The target is an Fe-containing alcohol dehydrogenase-like C-terminal domain-containing protein from a marine sediment metagenome. The binder is a three-helix minibinder.

Target sequence: MLLGSLLAGMALGEAGVGAVHALAHVLGGRHGVGHGVANALFLPYVMAFNRIGCREKYAKVASLLGERVEGLSLDRASLAAVEAVRTLSDDLGIPQRLSDLGIPEDSLDLMAETSMQTQGRILANNPRVVSLSDAKRILREAY

Starting binder sequence: MSLEEFRRALDALEASGSDSIDGRVEVFQLLIYVALEAADSENGEEVRELVRAMMDYLNELIERRRRQ

Predicted starting complex, target first:
């Protein structure tokens, strides 16, 4: 209740991860995955996708998360952010893959299509434009 | 909710000693969302301290899990 209210009060679009929420909504609606687990699962995969257009921002995120980025190229520093998030998620026992949740591999294309058809407003808050092929790739990488 | 109210809620959660997947994903998401937002703007020491507090909390949970 307490922390859940805070998440709702911090506009998720302000964080620049609209694709997380778009994909998580569809995962929850189609397969009954809890909202928090779905968001957490997609976070490192969507961040990896978004990093390509946000390297400077992600280098700052790496530093904020305690990674040593001094002397690294911008590309490597930004990648360190994604790697830190993946490691933290795994260490916390958060499910890392859609296959871990029993999601059928043959449902991924429909999930991508559903996201594109129904989550346009949320996807628009993602800093990088998400095409259908991008959504499919993200889901396959998260499988 | 203010940053002070959030810090008090996190302290209370730490003191309770509870560990659930729902709690872990909640703090994890918030940490990452706050870090992403802070990286877009000039962030203050309070925001950095909040990130540090959440990291400390999650690292303590990770250490407990490793000791199981």
């Amino acid at each position: 209740m307490l922390l859940g209210s805070l998440l709702a009060g911090m506009a998720l679009g302000e964080a620049g991860v609209g694709a997380v929420h778009a994909l998580a909504h569809v995962l929850g609606g189609r397969h009954g995955v809890g909202h928090g687990v779905a968001n957490a699962l997609f976070l490192p995969y969507v961040m990896a996708f978004n990093r390509i257009g946000c390297r400077e921002k992600y280098a700052k995120v790496a530093s904020l998360l305690g990674e040593r980025v001094e002397g690294l190229s911008l590309d490597r520093a930004s990648l360190a952010a994604v790697e830190a998030v993946r490691t933290l998620s795994d260490d916390l026992g958060i499910p890392q893959r859609l296959s871990d949740l029993g999601i059928p591999e043959d449902s991924l294309d429909l999930m991508a299509e559903t996201s594109m058809q129904t989550q346009g407003r949320i996807l628009a808050n993602n800093p990088r434009v998400v095409s259908l092929s991008d959504a499919k790739r993200i889901l396959r990488e998260a499988y | 909710m203010s940053l002070e109210e959030f810090r008090r809620a996190l302290d209370a959660l730490e003191a309770s000693g509870s560990d659930s997947i729902d709690g872990r994903v909640e703090v994890f998401q918030l940490l990452i969302y706050v870090a992403l937002e802070a990286a877009d703007s000039e962030n203050g020491e309070e925001v950095r301290e909040l990130v540090r507090a959440m990291m400390d909390y999650l690292n303590e949970l990770i250490e407990r899990r490793r000791r199981q």

How does the starting design sit? Its second helix lies along a largely greasy target surface. Binder Phe28 covers target Ala40, Leu43, Val85, Leu88, Ser89, Leu92 and Ile94, and binder Ile32 continues over Leu43, Met47, Leu65 and Val85. Polar contacts frame this core: binder Arg24 hydrogen-bonds to the backbone of target Leu92, while binder Asp40 and Arg66 form salt bridges with target Lys57 and Asp91. Binder Glu37 lies near target Glu14, which has the same charge.

All structures and outcomes here are computed, not measured, so experiments could show different binding effects. Each candidate changes the best design so far, and its mutations are kept only if it scores higher.

### Candidate 1

What happens with p.Val25Gln + p.Phe28Leu in helix 2 and p.Ala39Asp in the following loop?

Result: The calculation neither favors nor disfavors this candidate, so the best design so far stands. Gln25 keeps target Gly36 but loses Val37, Ala40 and Ile94. Leu28 keeps only Leu88 and Ser89 from Phe28's broad contact. Asp39 still touches target Lys57, and its opposite charge may offset some of the loss.

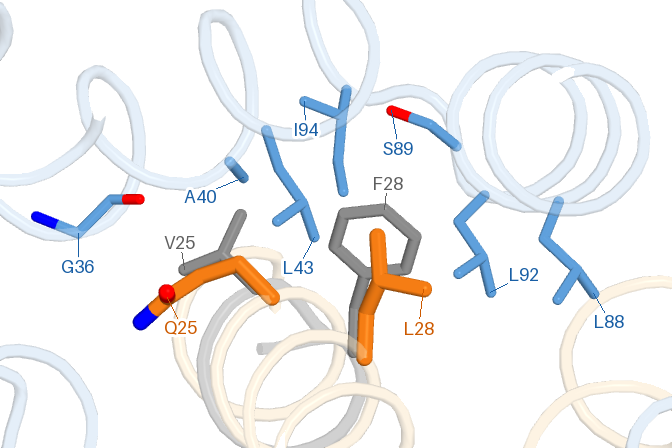
p.Phe28Leu and p.Val25Gln near target Gly36, Ala40, Leu88 and Leu92, with old side chains gray, new ones orange and target residues blue. The close-ups each come from a single predicted structure, whose polar contacts are dashed; a bond that most other predictions lack is treated as absent in the text.

### Candidate 2

How does the complex respond to p.Glu26Ser + p.Ile32Leu in helix 2 and p.Ile62Asn in helix 3?

Result: The combination is predicted to destabilize the complex strongly, and it is set aside. Ser26 loses Glu26's hydrogen bond to the backbone of target Gly4. Leu32 keeps target Leu43 and Val85 but not Met47 or Leu65, and Asn62 keeps Asp91 but not Leu92. Polar Asn probably suits greasy Leu92 poorly, though the three effects cannot be separated.

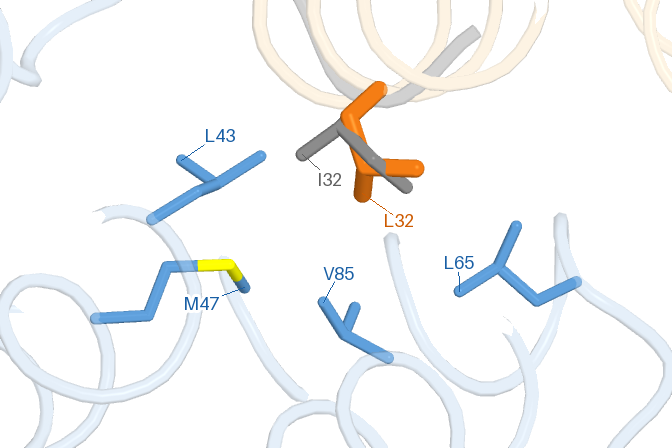
p.Ile32Leu beside target Leu43, Met47, Leu65 and Val85.

### Candidate 3

What do p.Ile21Leu + p.Val25Ala in helix 2 and p.Arg65Tyr in helix 3 do together?

Result: This candidate scores level with the best design so far, which remains in place. Leu21 keeps target Ile94 and adds Val37 and Pro95. Ala25 retains only Val37, while Tyr65 holds Leu92 and adds Gly93. The gains at positions 21 and 65 may balance the cover lost when Val25 shrinks to Ala.

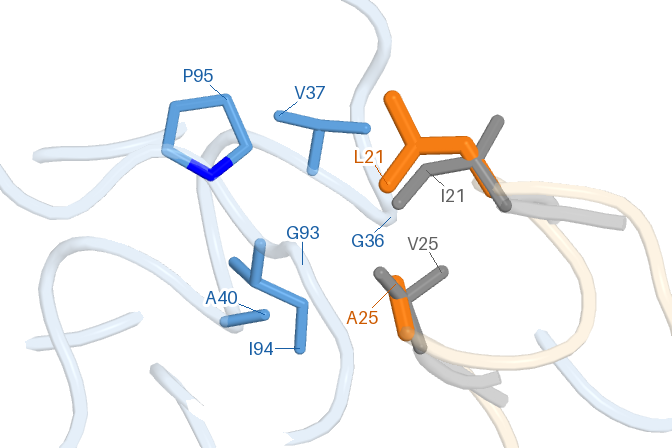
p.Val25Ala and p.Ile21Leu near target Gly36, Val37, Ala40 and Ile94.

### Candidate 4

Where do p.Gln29Ser + p.Val34Ile in helix 2 and p.Ala39Arg in the loop leave the design?

Result: In silico, the candidate neither outperforms nor underperforms, and nothing is carried forward. Ser29 loses the hydrogen bond to target Asn39, and Ile34 stays at the edge of target Met10, as Val34 did. Arg39 no longer touches target Lys57, perhaps because both are positively charged. Binder Asp40 also loses its salt bridge with Lys57, so the contacts do not explain why the score holds.

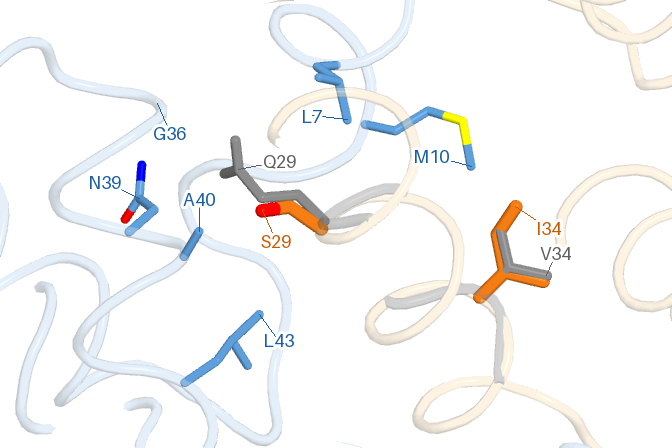
p.Gln29Ser and p.Val34Ile near target Leu7, Met10, Asn39 and Ala40.

### Candidate 5

What is the effect of p.Ala9Arg in helix 1 with p.Val25Ala + p.Phe28Leu in helix 2?

Result: No real change is predicted, and the best design so far is kept. Arg9 gives up Ala9's contact with target Leu2. Ala25 keeps only Gly36, and Leu28 keeps only Leu88 and Ser89. Binder Gln29 gains a hydrogen bond to the backbone of target Gly36, which may repay part of the lost contact.

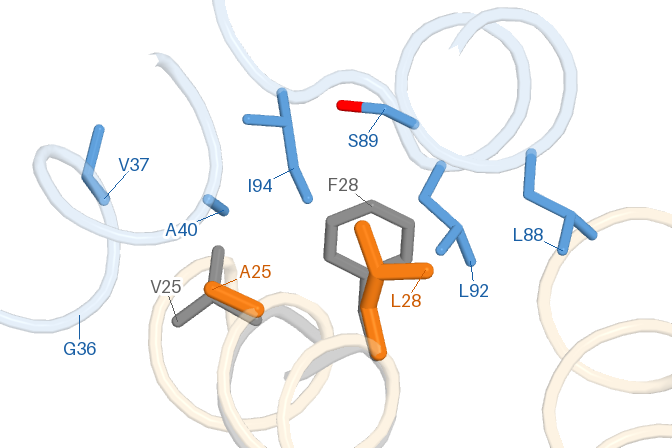
p.Phe28Leu and p.Val25Ala near target Gly36, Ala40, Leu88 and Leu92.

### Candidate 6

How does the design fare with p.Phe6Leu in helix 1, p.Val25Gln + p.Phe28Tyr in helix 2 and p.Arg48Phe in helix 3?

Result: The candidate is expected neither to help nor to hurt, so its mutations are dropped. Tyr28 keeps every target contact of Phe28, plausibly because both are aromatic and similar in size. Gln25 holds target Gly36 and Ile94 but loses Val37 and Ala40. Phe48 stays on target Leu64, while binder Leu6 has only a slight hold on target Leu6 and Met10.

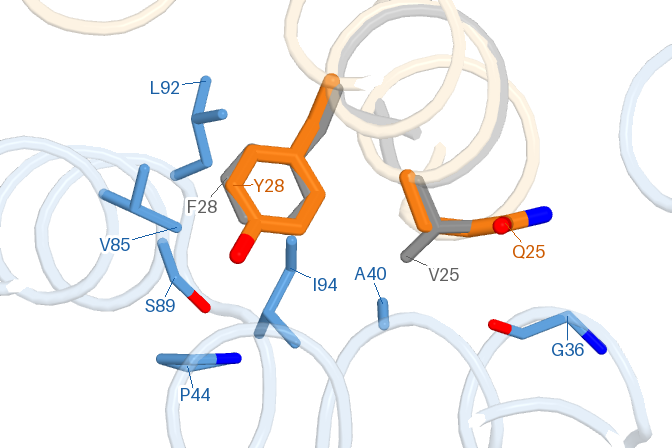
p.Phe28Tyr and p.Val25Gln near target Gly36, Ala40, Val85 and Leu92.

### Candidate 7

What follows from p.Phe28Leu + p.Ile32Val in helix 2, p.Ala39Val in the loop and p.Arg65Tyr in helix 3?

Result: The group is favored by the calculation, and all four mutations carry forward in a new best design so far. Leu28 keeps target Leu88, Ser89 and Leu92, and Val32 keeps Leu43, Met47 and Val85. Val39 still touches Lys57 and now reaches Lys60, Val61 and Leu64, probably because it is larger than Ala. Tyr65 adds Gly93 to Leu92, and binder Asp40 gains a salt bridge with target Lys60. No single mutation can claim the improvement.

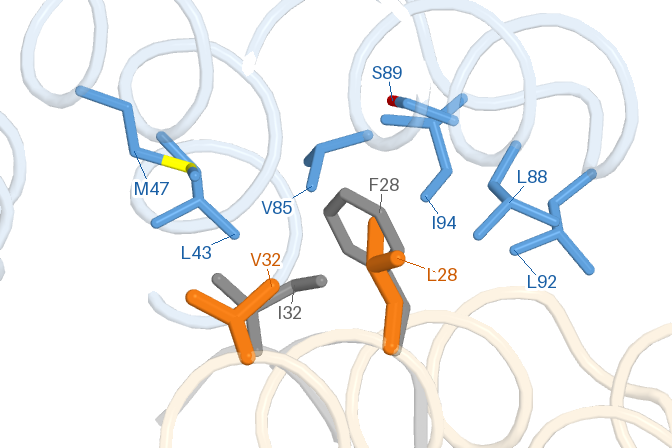
p.Phe28Leu and p.Ile32Val near target Leu43, Met47, Val85, Leu88 and Leu92.

### Candidate 8

What changes with p.Leu13Val in helix 1, p.Val25Ser in helix 2, p.Val39Ala in the loop and p.Leu61Ala in helix 3?

Result: The candidate scores below the best design so far and is not kept. Ala39 falls back to target Lys57 alone, and binder Asp40 loses its salt bridge with Lys60. Ser25 keeps Gly36 but not Ala40 or Ile94. Val13 gains target Leu3, and Ala61, like Leu61, only grazes Leu92. The smaller side chains at 25 and 39 probably cost useful cover.

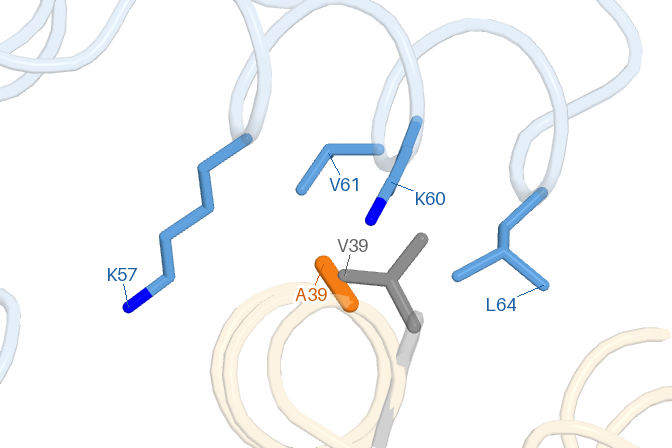
p.Val39Ala beside target Lys57, Lys60, Val61 and Leu64.

### Candidate 9

What do p.Leu30Gly + p.Leu36Phe in helix 2 and p.Val51Ile in helix 3 bring?

Result: Together they are expected to hurt, and the previous design is retained. Phe36 gains target Ala15, Met47 and Val61 but loses Leu36's backbone hydrogen bond to Lys57. Ile51 stays on Leu64, and binder Asp40 loses its salt bridge with Lys60. Position 30 has no steady target contact before or after, but flexible Gly may loosen the helix.

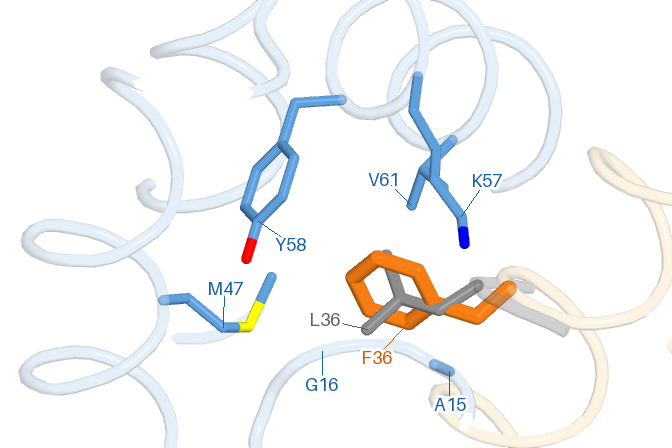
p.Leu36Phe near target Ala15, Met47, Lys57, Tyr58 and Val61.

### Candidate 10

How is the complex affected by p.Gln29Lys in helix 2 with p.Leu61Phe + p.Ile62Leu in helix 3?

Result: This candidate underperforms in silico by a wide margin, so none of it is kept. Leu62 touches target Asp91 and Leu92 just as Ile62 does. Phe61 remains marginal to Leu92, and Lys29 to Asn39. Nearby, binder Leu58 loses Leu92 and binder Asp40 loses its salt bridge with Lys60. These shifts do not clearly explain so large a drop.

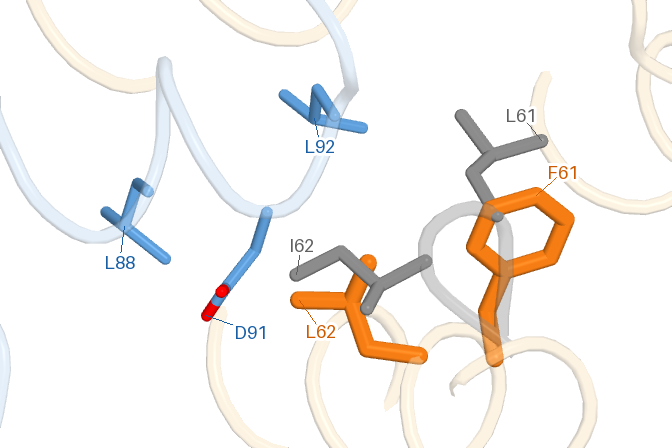
p.Ile62Leu and p.Leu61Phe near target Leu88, Asp91 and Leu92.

### Candidate 11

What is the outcome of p.Ala9Glu in helix 1, p.Tyr33Val in helix 2 and p.Arg48Gln + p.Tyr65Asn in helix 3?

Result: The calculation strongly disfavors the set, and the best design so far is unchanged. Val33 gains target Ala11, Leu12 and Ala15, and Glu9 gains Leu3. Against that, Gln48 weakens on Leu64, and Asn65 loses Leu92 and Gly93, keeping only a slight contact with Asp91. Small, polar Asn is probably a poor replacement for aromatic Tyr beside Leu92.

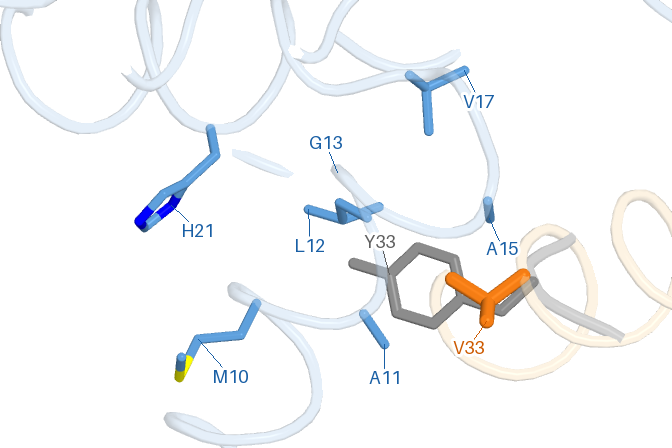
p.Tyr33Val near target Met10, Ala11, Leu12 and Ala15.

### Candidate 12

What happens with p.Met1Phe at the start of the chain, p.Leu28Thr in helix 2 and p.Arg48Leu + p.Arg66Asn in helix 3?

Result: The candidate is predicted to destabilize the complex, and its mutations go no further. Thr28 exchanges firm contact with target Leu88, Ser89 and Leu92 for a weak touch. Leu48 stays on Leu64, and position 1 has no steady contact either way. Asn66 loses the salt bridge with target Asp91; being uncharged, it cannot replace it, which probably contributes.

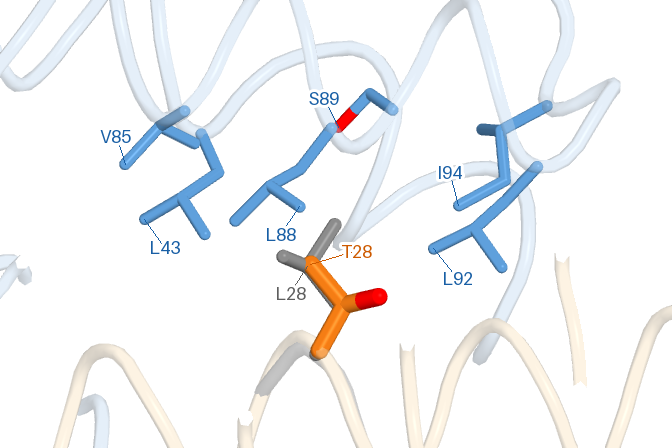
p.Leu28Thr near target Val85, Leu88, Ser89 and Leu92.

### Candidate 13

How do p.Leu28Ala + p.Leu30Met + p.Glu37Lys, all in helix 2, alter the prediction?

Result: They score far below the best design so far, which is kept. Ala28 is left with faint contact to target Leu88 and Leu92, probably because its side chain is too short. Met30 finds no steady target contact, as with Leu30. Lys37 has the opposite charge to nearby target Glu14 but forms no salt bridge with it in the model.

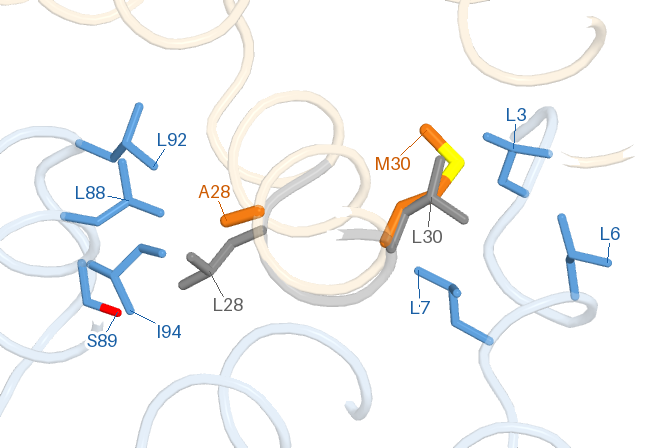
p.Leu28Ala and p.Leu30Met near target Leu7, Leu88, Ser89 and Leu92.

### Candidate 14

What results from p.Ala12Met in helix 1 with p.Ile21Pro + p.Arg24Lys in helix 2?

Result: A large loss is predicted, and all three mutations are discarded. Lys24 preserves both the contact with target Leu92 and the hydrogen bond to its backbone, and Met12 gains Leu2. Pro21 loses target Val37, while binder Leu28 and Tyr65 lose Leu92 and Gly93 respectively. Proline tends to disrupt helices, a likely part of the problem.

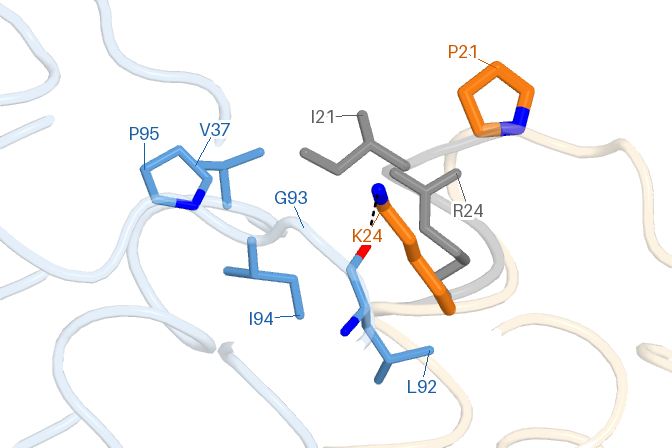
p.Arg24Lys and p.Ile21Pro near target Val37, Leu92, Gly93 and Ile94.

### Candidate 15

How does the design respond to p.Tyr33Met + p.Leu36Ile in helix 2 and p.Leu61Phe in helix 3?

Result: The trio is strongly disfavored by the calculation and is not adopted. Met33 moves from the edge of target Met10 onto Ala11 and Ala15, and Phe61 firms up its contact with Leu92. Ile36 touches Ala15 but loses Tyr58 and the backbone hydrogen bond to Lys57. That loss may matter, but the contacts do not settle which mutation does the damage.

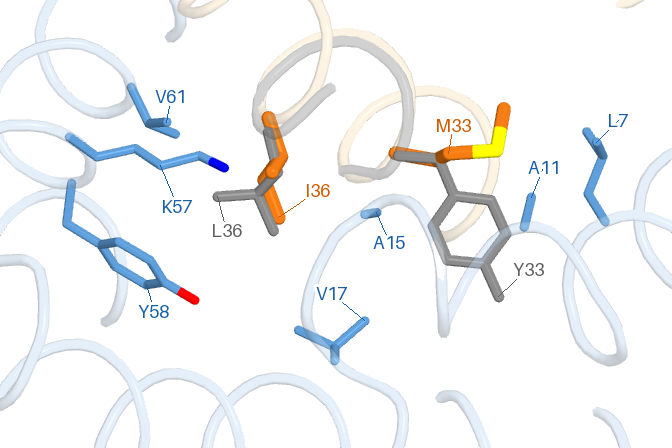
p.Tyr33Met and p.Leu36Ile near target Ala11, Ala15, Lys57 and Tyr58.

### Candidate 16

What comes of p.Val25Lys + p.Leu31Phe in helix 2 and p.Leu61His in helix 3?

Result: The candidate is expected to hurt badly, and the best design so far stays. Before the change, Val25 touches target Gly36, Ala40 and Ile94, Leu31 touches Leu65, and Leu61 grazes Leu92. Afterward the model gives no placement reliable enough to compare contacts. A charged Lys25 is probably unwelcome beside Ala40 and Ile94, but its share of the loss is unknown.

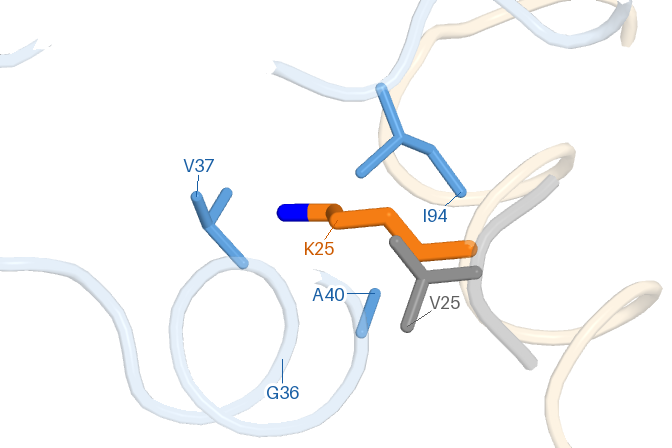
p.Val25Lys near target Gly36, Val37, Ala40 and Ile94.

### Candidate 17

What do p.Leu13Met in helix 1, p.Val25Ala in helix 2 and p.Tyr65Arg in helix 3 do?

Result: The calculation disfavors this combination, so it is left behind. Met13 gains target Leu3. Arg65 keeps Leu92 and gains a hydrogen bond to the backbone of Asp91, but loses Gly93. Ala25 holds Gly36 and loses Ala40 and Ile94, while binder Val39 loses Leu64. Reduced greasy contact may outweigh the new hydrogen bond.

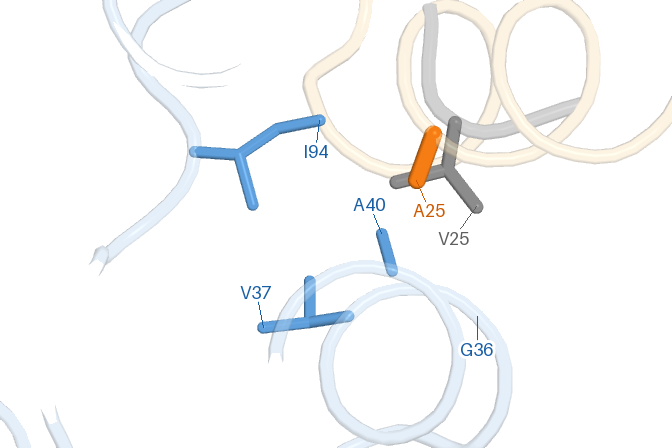
p.Val25Ala near target Gly36, Val37, Ala40 and Ile94.

### Candidate 18

What is the effect of p.Ser18Asp in the loop before helix 2 with p.Asp22Glu + p.Tyr33Met in that helix?

Result: The candidate outperforms the best design so far in silico and replaces it, carrying all three mutations forward. Met33 leaves the edge of target Met10 for Ala11, Leu12 and Ala15, where its flexible, nonpolar side chain probably fits well. Asp18 and Glu22 make no steady target contact, so their contribution is unclear. Binder Gln29 also gains a hydrogen bond to target Asn39.

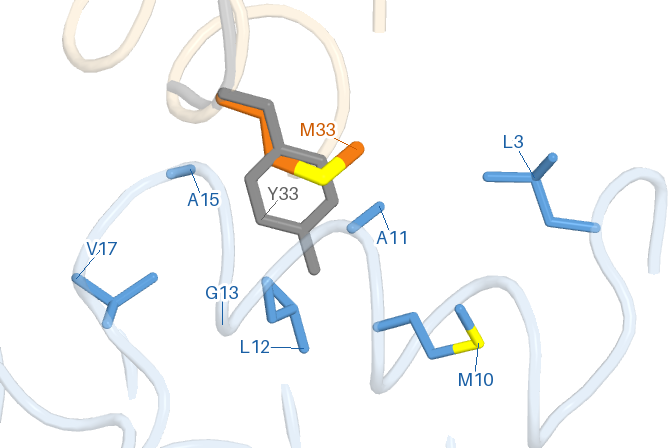
p.Tyr33Met near target Met10, Ala11, Leu12 and Ala15.

### Candidate 19

What happens with p.Leu13Gly in helix 1, p.Arg24Gln + p.Leu28Ala in helix 2 and p.Asp40Ser in the loop?

Result: The set is predicted to destabilize the complex severely, and it is rejected. Beforehand, Leu13 touches target Leu2, Arg24 hydrogen-bonds to the backbone of Leu92, Leu28 covers Leu88, Ser89 and Leu92, and Asp40 pairs with Lys60. No dependable model shows what replaces these contacts. Weakening several anchors at once is a likely cause, but none can be singled out.

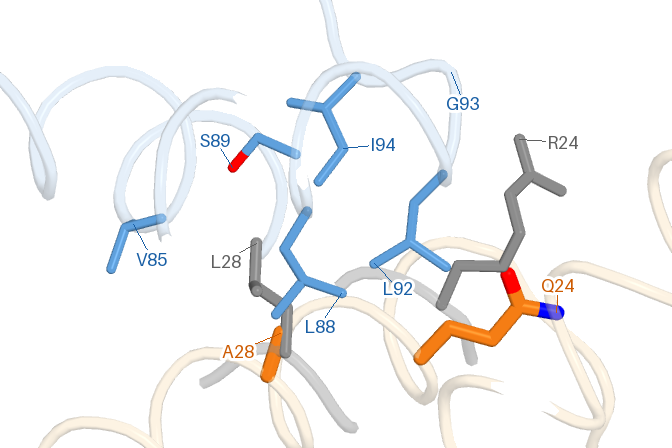
p.Leu28Ala and p.Arg24Gln near target Leu88, Ser89, Leu92 and Gly93.

### The final design

Which design finishes as the overall best? It is candidate 18, which combines p.Ser18Asp + p.Asp22Glu + p.Phe28Leu + p.Ile32Val + p.Tyr33Met + p.Ala39Val + p.Arg65Tyr. It scores far above the starting design, with a confidently modelled interface.

Final binder sequence: MSLEEFRRALDALEASGDDSIEGRVEVLQLLVMVALEAVDSENGEEVRELVRAMMDYLNELIERYRRQ

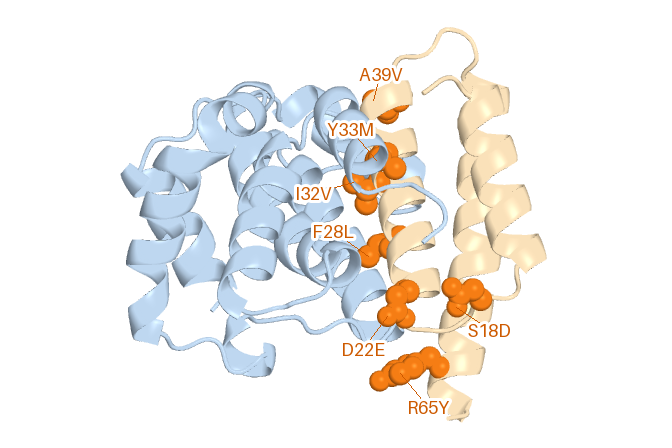
The whole final complex, with the target pale blue, the binder pale orange and the side chains that differ from the start shown as orange spheres.

### What does this target want from a binder?

The predictions favor a greasy second helix. Position 28 suits Leu against target Leu88, Ser89 and Leu92; groups containing Thr or Ala there score lower. Val at 32 and Met at 33 both belong to improved designs, although Met33 also appears in a losing group. Val25 is worth keeping: Gln or Ala is sometimes tolerated, but no replacement appears in an improvement.

Around that core, the predictions favor Val at 39, over target Lys57, Lys60, Val61 and Leu64, and Tyr at 65, beside Leu92 and Gly93. Polar anchors also look worth keeping: Arg24 at the Leu92 backbone, Arg66 with Asp91, and Asp40 near Lys57 and Lys60. The evidence for Asp40 is mixed, since one candidate loses its salt bridge without scoring lower.

What is best avoided? Proline at 21, shrinking 28, and changes to Leu36, Leu61 or Ile62 all occur only in losing groups. Because mutations are always tested together, these are cautions, not proven single effects.